# Substitutions in a nanobody against beta-microseminoprotein

The target was beta-microseminoprotein from Archelosauria: MGPVSHSKSLKCFENLKITMGCVENRKLYHFGVVWKTKDCFRCECQPRAMICCSLVFRPTKYDRENCIAMFHKKSCSMRVVWKSDPQEPCNVFAGVG

The starting nanobody, numbered sequentially along the chain, was: EVQLVESGGGQVETGGSLRLSCQASGSTSSIDNMAWFRQRPGKEREFVATIIWIDGDATYGSSVKGRFTISRDNAKSTVYLQMNSLKPEDTAVYYCYADSSYGESWGQGTQVTVSS

A model of the two together, with the target as the first chain:
């Protein structure tokens, strides 16, 4: 099953092959449990599916010719940095998350 | 720390293809992003492609979009750059880049030469 998007540009996916619970990152989660993955998803183990939705703030308006967005796992955000120097931040004018 | 070793560079004719590889070692679980940059003769280093390590979401520079594909194999701690429809303008030293909890790491580069 592919990602499921909300009207606010959130990215979600579900996995339908669950017998005794939900398996994520080689851990078993019982039905009804909610957890945060190290990929910045909030997951819930429902009886029929594991449903995971992205927690990532995603920049939408920045200088795309000179800057790129890179993922920062610890803050669950995309950092917008210069293509010429990826350690230096660029201005971000809008985002979603 | 993360160490990076590129391979797969060489000489190829216009319209040809090459596949670059970059194997990461050390603290590879700390990698957030991998990328390729290149430095053409007489020019500053420029962005080619980046990939989010954990989910494979990729972004490309405008001059290579549609011709180059970045991919990764997390089990081998390796990122690849498949370069198709090569042009003389793609001649450069290609550098692998990793963005991790320990800061950035760069490879020593691999030469790609596209002859007309």
């Amino acid at each position: 099953m592919g990602p499921v998007s909300h009207s606010k540009s959130l990215k979600c996916f579900e996995n339908l092959k669950i017998t005794m619970g939900c398996v994520e990152n080689r851990k078993l989660y019982h039905f009804g449990v909610v957890w945060k993955t190290k990929d910045c998803f909030r997951c819930e183990c429902q009886p029929r599916a594991m449903i995971c939705c992205s927690l990532v703030f995603r920049p939408t308006k920045y200088d795309r010719e000179n800057c790129i967005a890179m993922f920062h796992k610890k803050s669950c955000s995309m950092r917008v940095v210069w293509k010429s120097d990826p350690q230096e931040p660029c201005n971000v004018f809008a985002g979603v998350g | 720390e993360v160490q990076l070793v590129e391979s797969g560079g060489g000489q190829v004719e216009t319209g040809g293809s090459l596949r670059l590889s970059c194997q990461a070692s050390g603290s590879t679980s700390s990698i957030d992003n991998m990328a390729w940059f290149r430095q053409r003769p007489g020019k500053e280093r420029e962005f080619v492609a980046t990939i989010i390590w954990i989910d494979g979401d990729a972004t490309y520079g405008s001059s290579v979009k549609g011709r180059f594909t970045i991919s990764r194999d997390n089990a081998k701690s390796t990122v690849y750059l498949q370069m198709n429809s090569l042009k003389p303008e793609d001649t450069a030293v290609y550098y692998c880049y990793a963005d991790s909890s320990y800061g950035e790491s760069w490879g020593q580069g691999t030469q790609v030469t596209v002859s007309s």

All structures and binding changes here were computed from predicted interfaces, and none was measured.

## 1. S101K

The first mutant put lysine at S101 in CDR3, which had no assignable contacts because the starting nanobody could not be placed reliably. The substitution was computed to be unfavorable. Placement stayed uncertain, leaving no structural explanation.

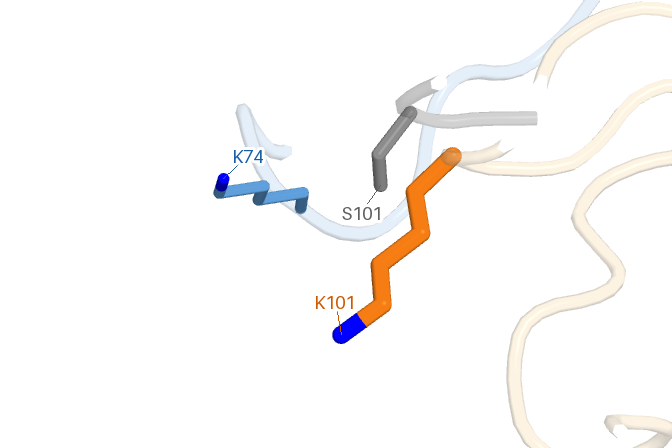
S101K is shown with target K74, with the old side chain gray, the new one orange and the target blue. Dashes in these pictures mark polar contacts in a single prediction; only those that persist from model to model count as bonds in the text.

## 2. I54Y

Again from the starting sequence, I54 in CDR2 became tyrosine. The modelled interface improved, making this mutant the current lead. A defined pose emerged with Y54 against target D39 and F71, probably because the broad ring offered a surface that isoleucine could not.

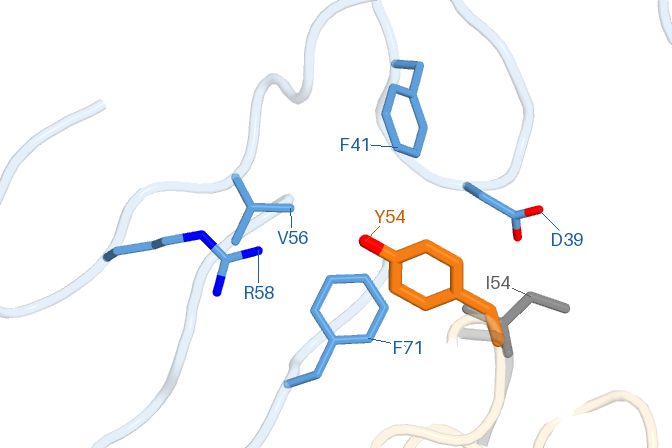
I54Y is shown among target D39, F41, V56, R58 and F71.

## 3. Y54E

Glutamate replaced the tyrosine lying against target D39 and F71. This was expected to hurt badly, and Y54 was kept. The nanobody no longer had a dependable pose, plausibly because it had lost the ring and gained a negative charge beside target D39.

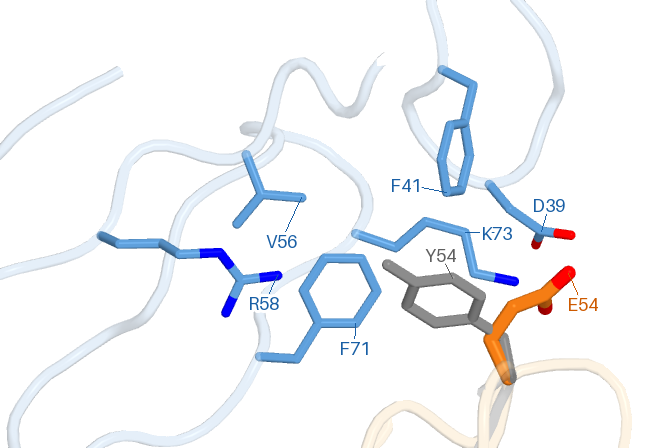
Y54E is overlaid on the earlier pose, near target D39, F41 and F71.

## 4. D99T

D99 in CDR3, which formed a salt bridge with target R79, was changed to threonine. The substitution was computed to be favorable and joined I54Y in the current lead. T99 only grazed target M70 and F71, while binder D32 gained contact with target K73. Perhaps the salt bridge had not repaid the cost of desolvating aspartate near a hydrophobic patch.

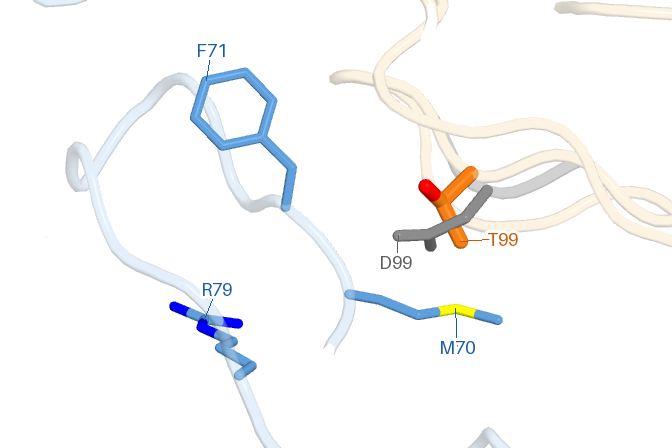
D99T is shown with target M70, F71 and R79.

## 5. D32M

In CDR1, D32 rested against target F71 and K73 and hydrogen-bonded to the K73 backbone. With methionine in its place, the modelled interface deteriorated sharply. No reliable pose remained, suggesting that a long, nonpolar side chain could not stand in for this short polar anchor.

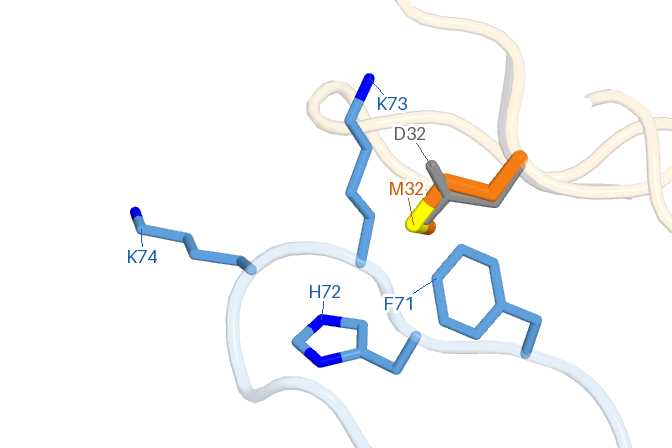
D32M is overlaid on the earlier pose beside target F71, H72, K73 and K74.

## 6. D32N

The same aspartate, with its bond to the target K73 backbone, was next exchanged for asparagine. This was expected to hurt. N32 still met target F71 and K73, but the hydrogen bond was gone. Its similar shape apparently preserved the packing, whereas the bond seemed to need the carboxylate.

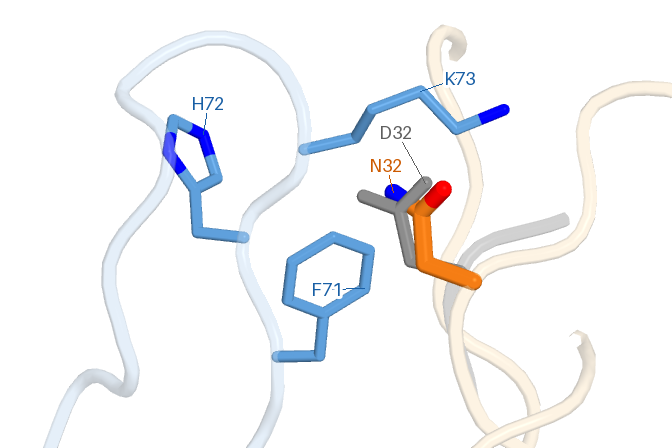
D32N is shown beside target F71, H72 and K73.

## 7. Y97D

Y97 in CDR3 lay against target M70 and P86, and this mutant made it aspartate. The change was computed to be strongly unfavorable. The nanobody could not be positioned with confidence, likely because a small, charged group made a poor partner for these nonpolar residues.

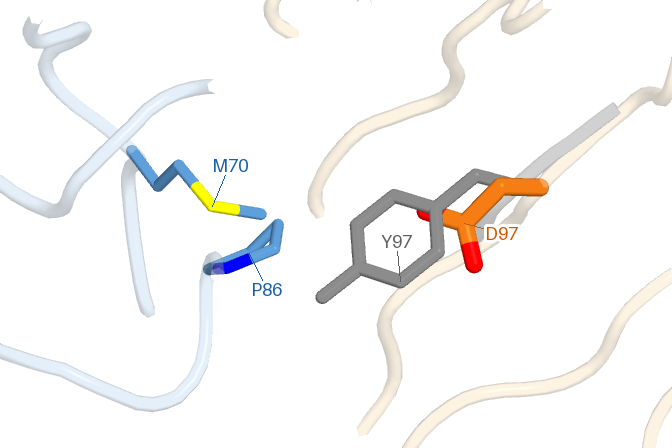
Y97D is shown with target M70 and P86.

## 8. Y97I

Isoleucine was then tried in place of the tyrosine contacting target M70 and P86. The modelled interface deteriorated markedly. I97 made no persistent contact with the target, so hydrophobicity alone seemed insufficient without the ring's reach and flat face.

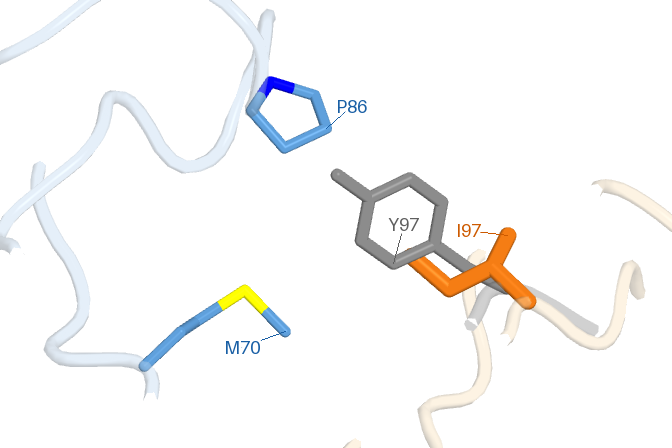
Y97I is shown with target M70 and P86.

## 9. I52Y

I52 in CDR2, which touched target F71 and M78, became tyrosine. The substitution was expected to hurt considerably. The nanobody adopted a different pose, with Y52 hydrogen-bonded to target Y62 and leaning on target R64. The ring was probably too bulky for the original arrangement.

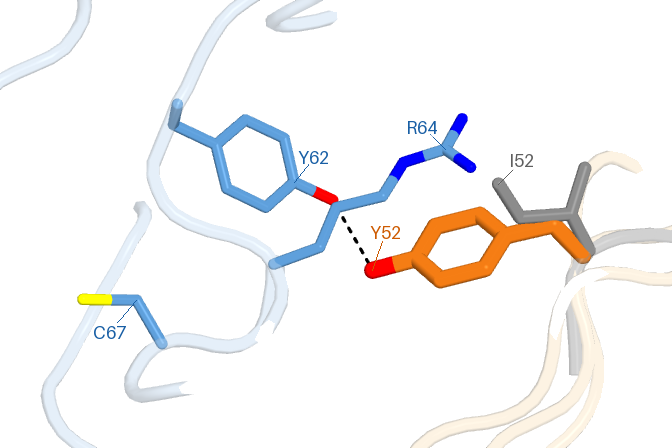
I52Y is shown near target Y62, R64 and C67, with the old binder overlaid on the new pose.

## 10. D32S/T50V

Serine replaced D32, the partner of target F71 and K73, and valine replaced T50 in CDR2, which brushed target M70. Together they were computed to be unfavorable. V50 sat more firmly against target M70, but S32 kept only the contact with F71. Losing the packing and backbone bond at target K73 may have outweighed any gain, although neither substitution was tested alone.

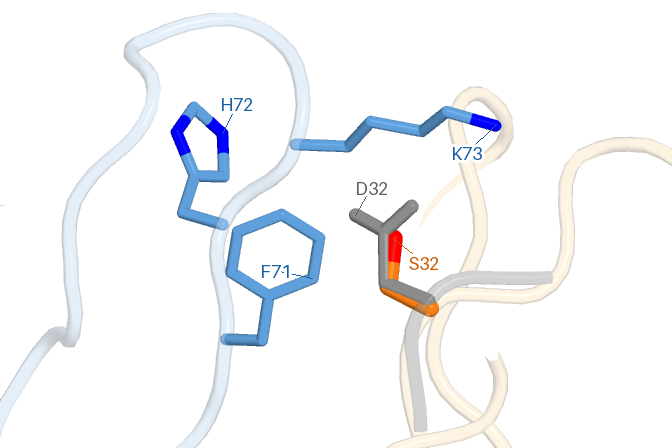
The D32S substitution is shown with target F71, H72 and K73.

## 11. I52V/E104M

This mutant shortened I52, which contacted target F71 and M78, to valine. It also put methionine at E104 in CDR3, which touched and hydrogen-bonded to target Q87. The pair was expected to help, and both entered the current lead.

V52 kept target F71 but let go of M78, and M104 lay against target Q87 without the hydrogen bond. Binder framework residue F47 gained a backbone-to-backbone hydrogen bond with target K83. A small settling of the nanobody could explain the gain, but neither substitution could be credited separately.

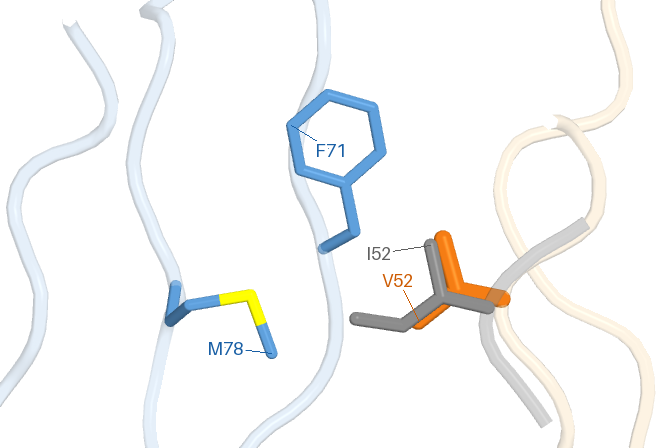
The I52V substitution is shown with target F71 and M78.

## 12. Y54F

Y54, now nestled against target D39, F41 and F71, lost its hydroxyl to become phenylalanine. The modelled interface was essentially unchanged, and the current lead retained tyrosine. F54 reached the same residues, implying that the ring did most of the work.

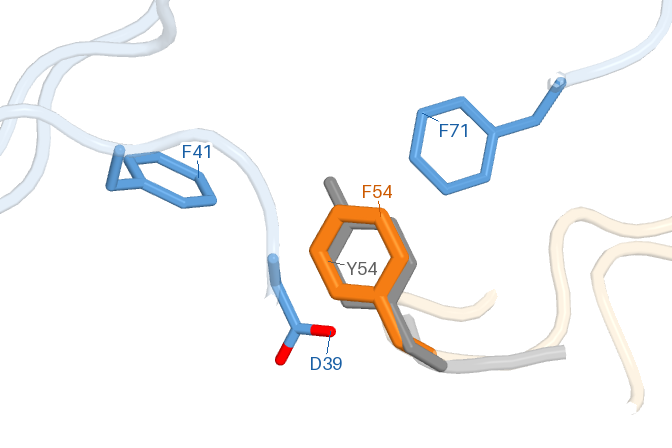
Y54F is shown among target D39, F41 and F71.

## 13. N33L/M104E

N33 in CDR1 contacted target M70 and F71 and hydrogen-bonded to the F71 backbone. It became leucine, while M104, beside target Q87, reverted to glutamate. The combination was computed to be highly unfavorable and gave no trustworthy pose. Earlier leads had held a pose with E104, so leucine's inability to make the side-chain hydrogen bond was the likelier cause, though it was not isolated.

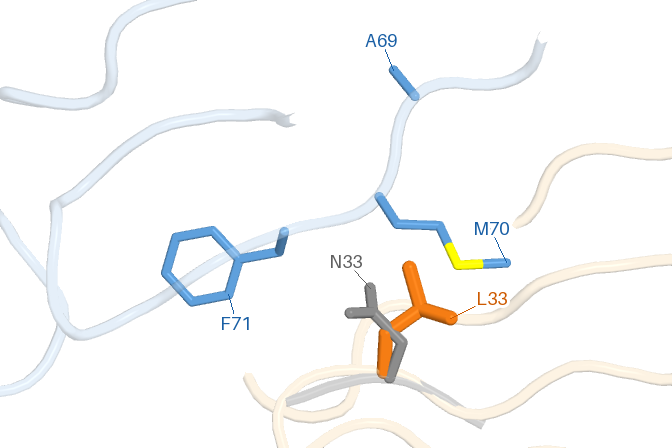
N33L is overlaid on the earlier pose beside target A69, M70 and F71.

## 14. S100R

S100 in CDR3 had no lasting target contact and was replaced by arginine. The change was computed to be roughly neutral and was not carried forward. R100 likewise found no steady partner, although binder S101 gained hydrogen bonds to target H72 and the K74 backbone, and binder Y102 bonded to target K74. The contacts did not explain why these additions brought no benefit.

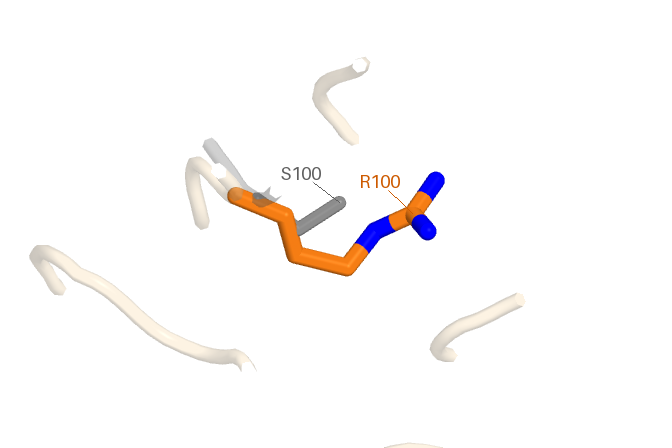
S100R is shown with no target residue near enough to draw.

## 15. V52S

Serine was substituted for V52, which rested on target F71. The modelled interface deteriorated. S52 only skimmed F71, and the bond between binder F47 and target K83 disappeared. Binder Y54 left target D39, touching target V56 and hydrogen-bonding to target S54, while binder D55 formed a salt bridge with target R58. These new contacts apparently could not make up for the lost nonpolar support and backbone bond.

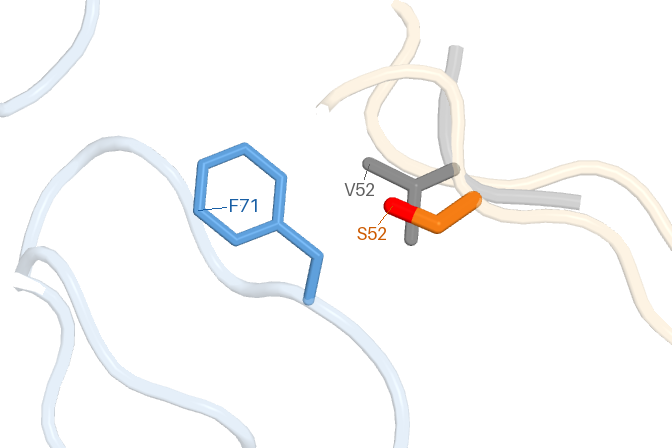
V52S is shown with target F71.

## 16. A35V/T50I

A35 in CDR1 lightly touched target M70, and T50 lightly touched target I68 and M70. Enlarging them to valine and isoleucine was expected to hurt. I50 made fuller contact with both its neighbors, while V35 still only grazed M70. Elsewhere, binder D32 lost its packing with target K73, binder F37 parted from target M70, and binder F47 lost its backbone bond to target K83. The added bulk may have propped the surfaces apart.

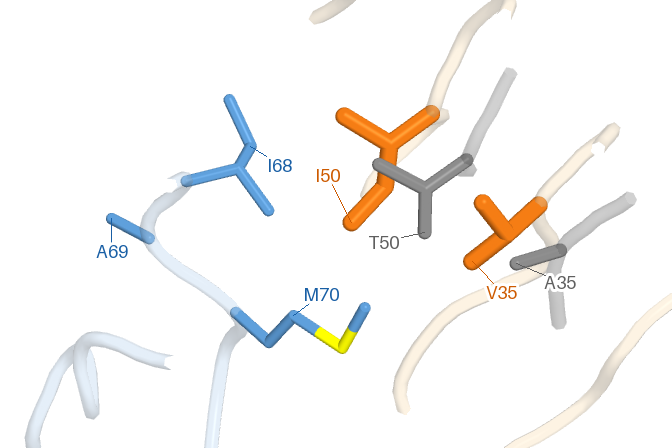
A35V/T50I is shown with target I68, A69 and M70.

## 17. D32S/Y97Q

D32, which engaged target F71 and K73, became serine, and Y97, against target M70 and P86, became glutamine. This mutant was computed to be very unfavorable. No convincing pose was found, consistent with losing a polar anchor and an aromatic contact at once, though their shares could not be separated.

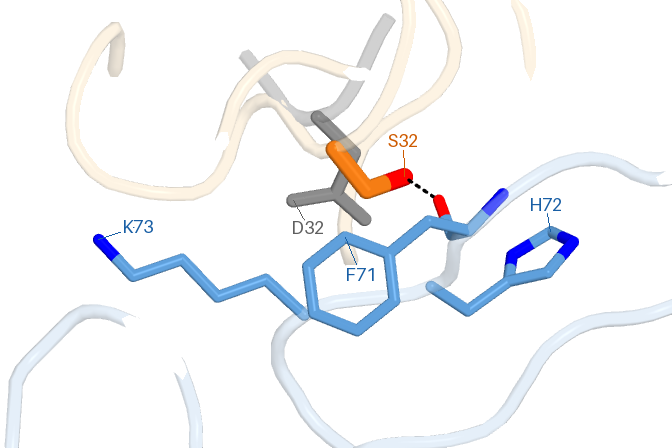
The D32S substitution is shown beside target F71, H72 and K73.

## The final design

The best design overall carried I52V/I54Y/D99T/E104M: EVQLVESGGGQVETGGSLRLSCQASGSTSSIDNMAWFRQRPGKEREFVATIVWYDGDATYGSSVKGRFTISRDNAKSTVYLQMNSLKPEDTAVYYCYATSSYGMSWGQGTQVTVSS

It was predicted to bind far better than the starting nanobody, with moderate confidence in its modelled interface.

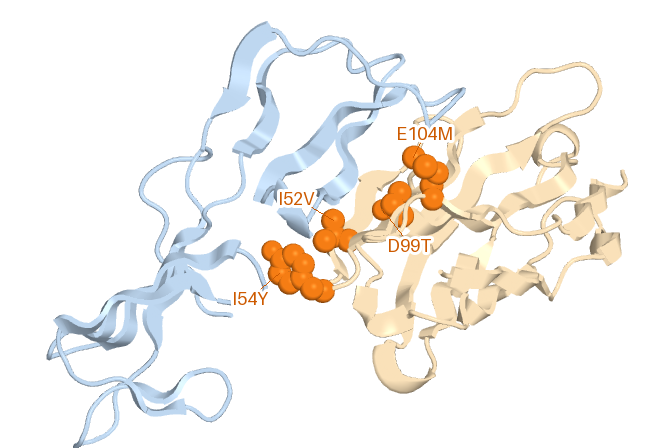
The whole final complex is shown with the target pale blue, the binder pale orange and the substituted side chains as orange spheres.

## What this target wanted from a binder

The predictions favored covering the target's hydrophobic strand residues F41, I68, M70 and F71, together with P86 in a loop. Aromatic rings served best at binder position 54, where tyrosine and phenylalanine were comparable, and at 97, where tyrosine spanned target M70 and P86. Binder F37, F47 and W106 in the framework, with T59 in CDR2, extended this surface.

They also favored short polar side chains that could bond to the target backbone: aspartate at binder position 32 and, less certainly, asparagine at 33. Position 52 suited a modest branched hydrophobe, and 99 did better with threonine than with aspartate. Methionine at 104 was favored in company with V52, its own contribution unresolved.

The predictions argued against acidic residues at binder positions 54 and 97, against replacing D32, against tyrosine or serine at 52, and against enlarging 35 and 50 together. Extra hydrogen bonds or salt bridges did not guarantee better predicted binding, and preserving the fit around target M70 and F71 appeared to matter more.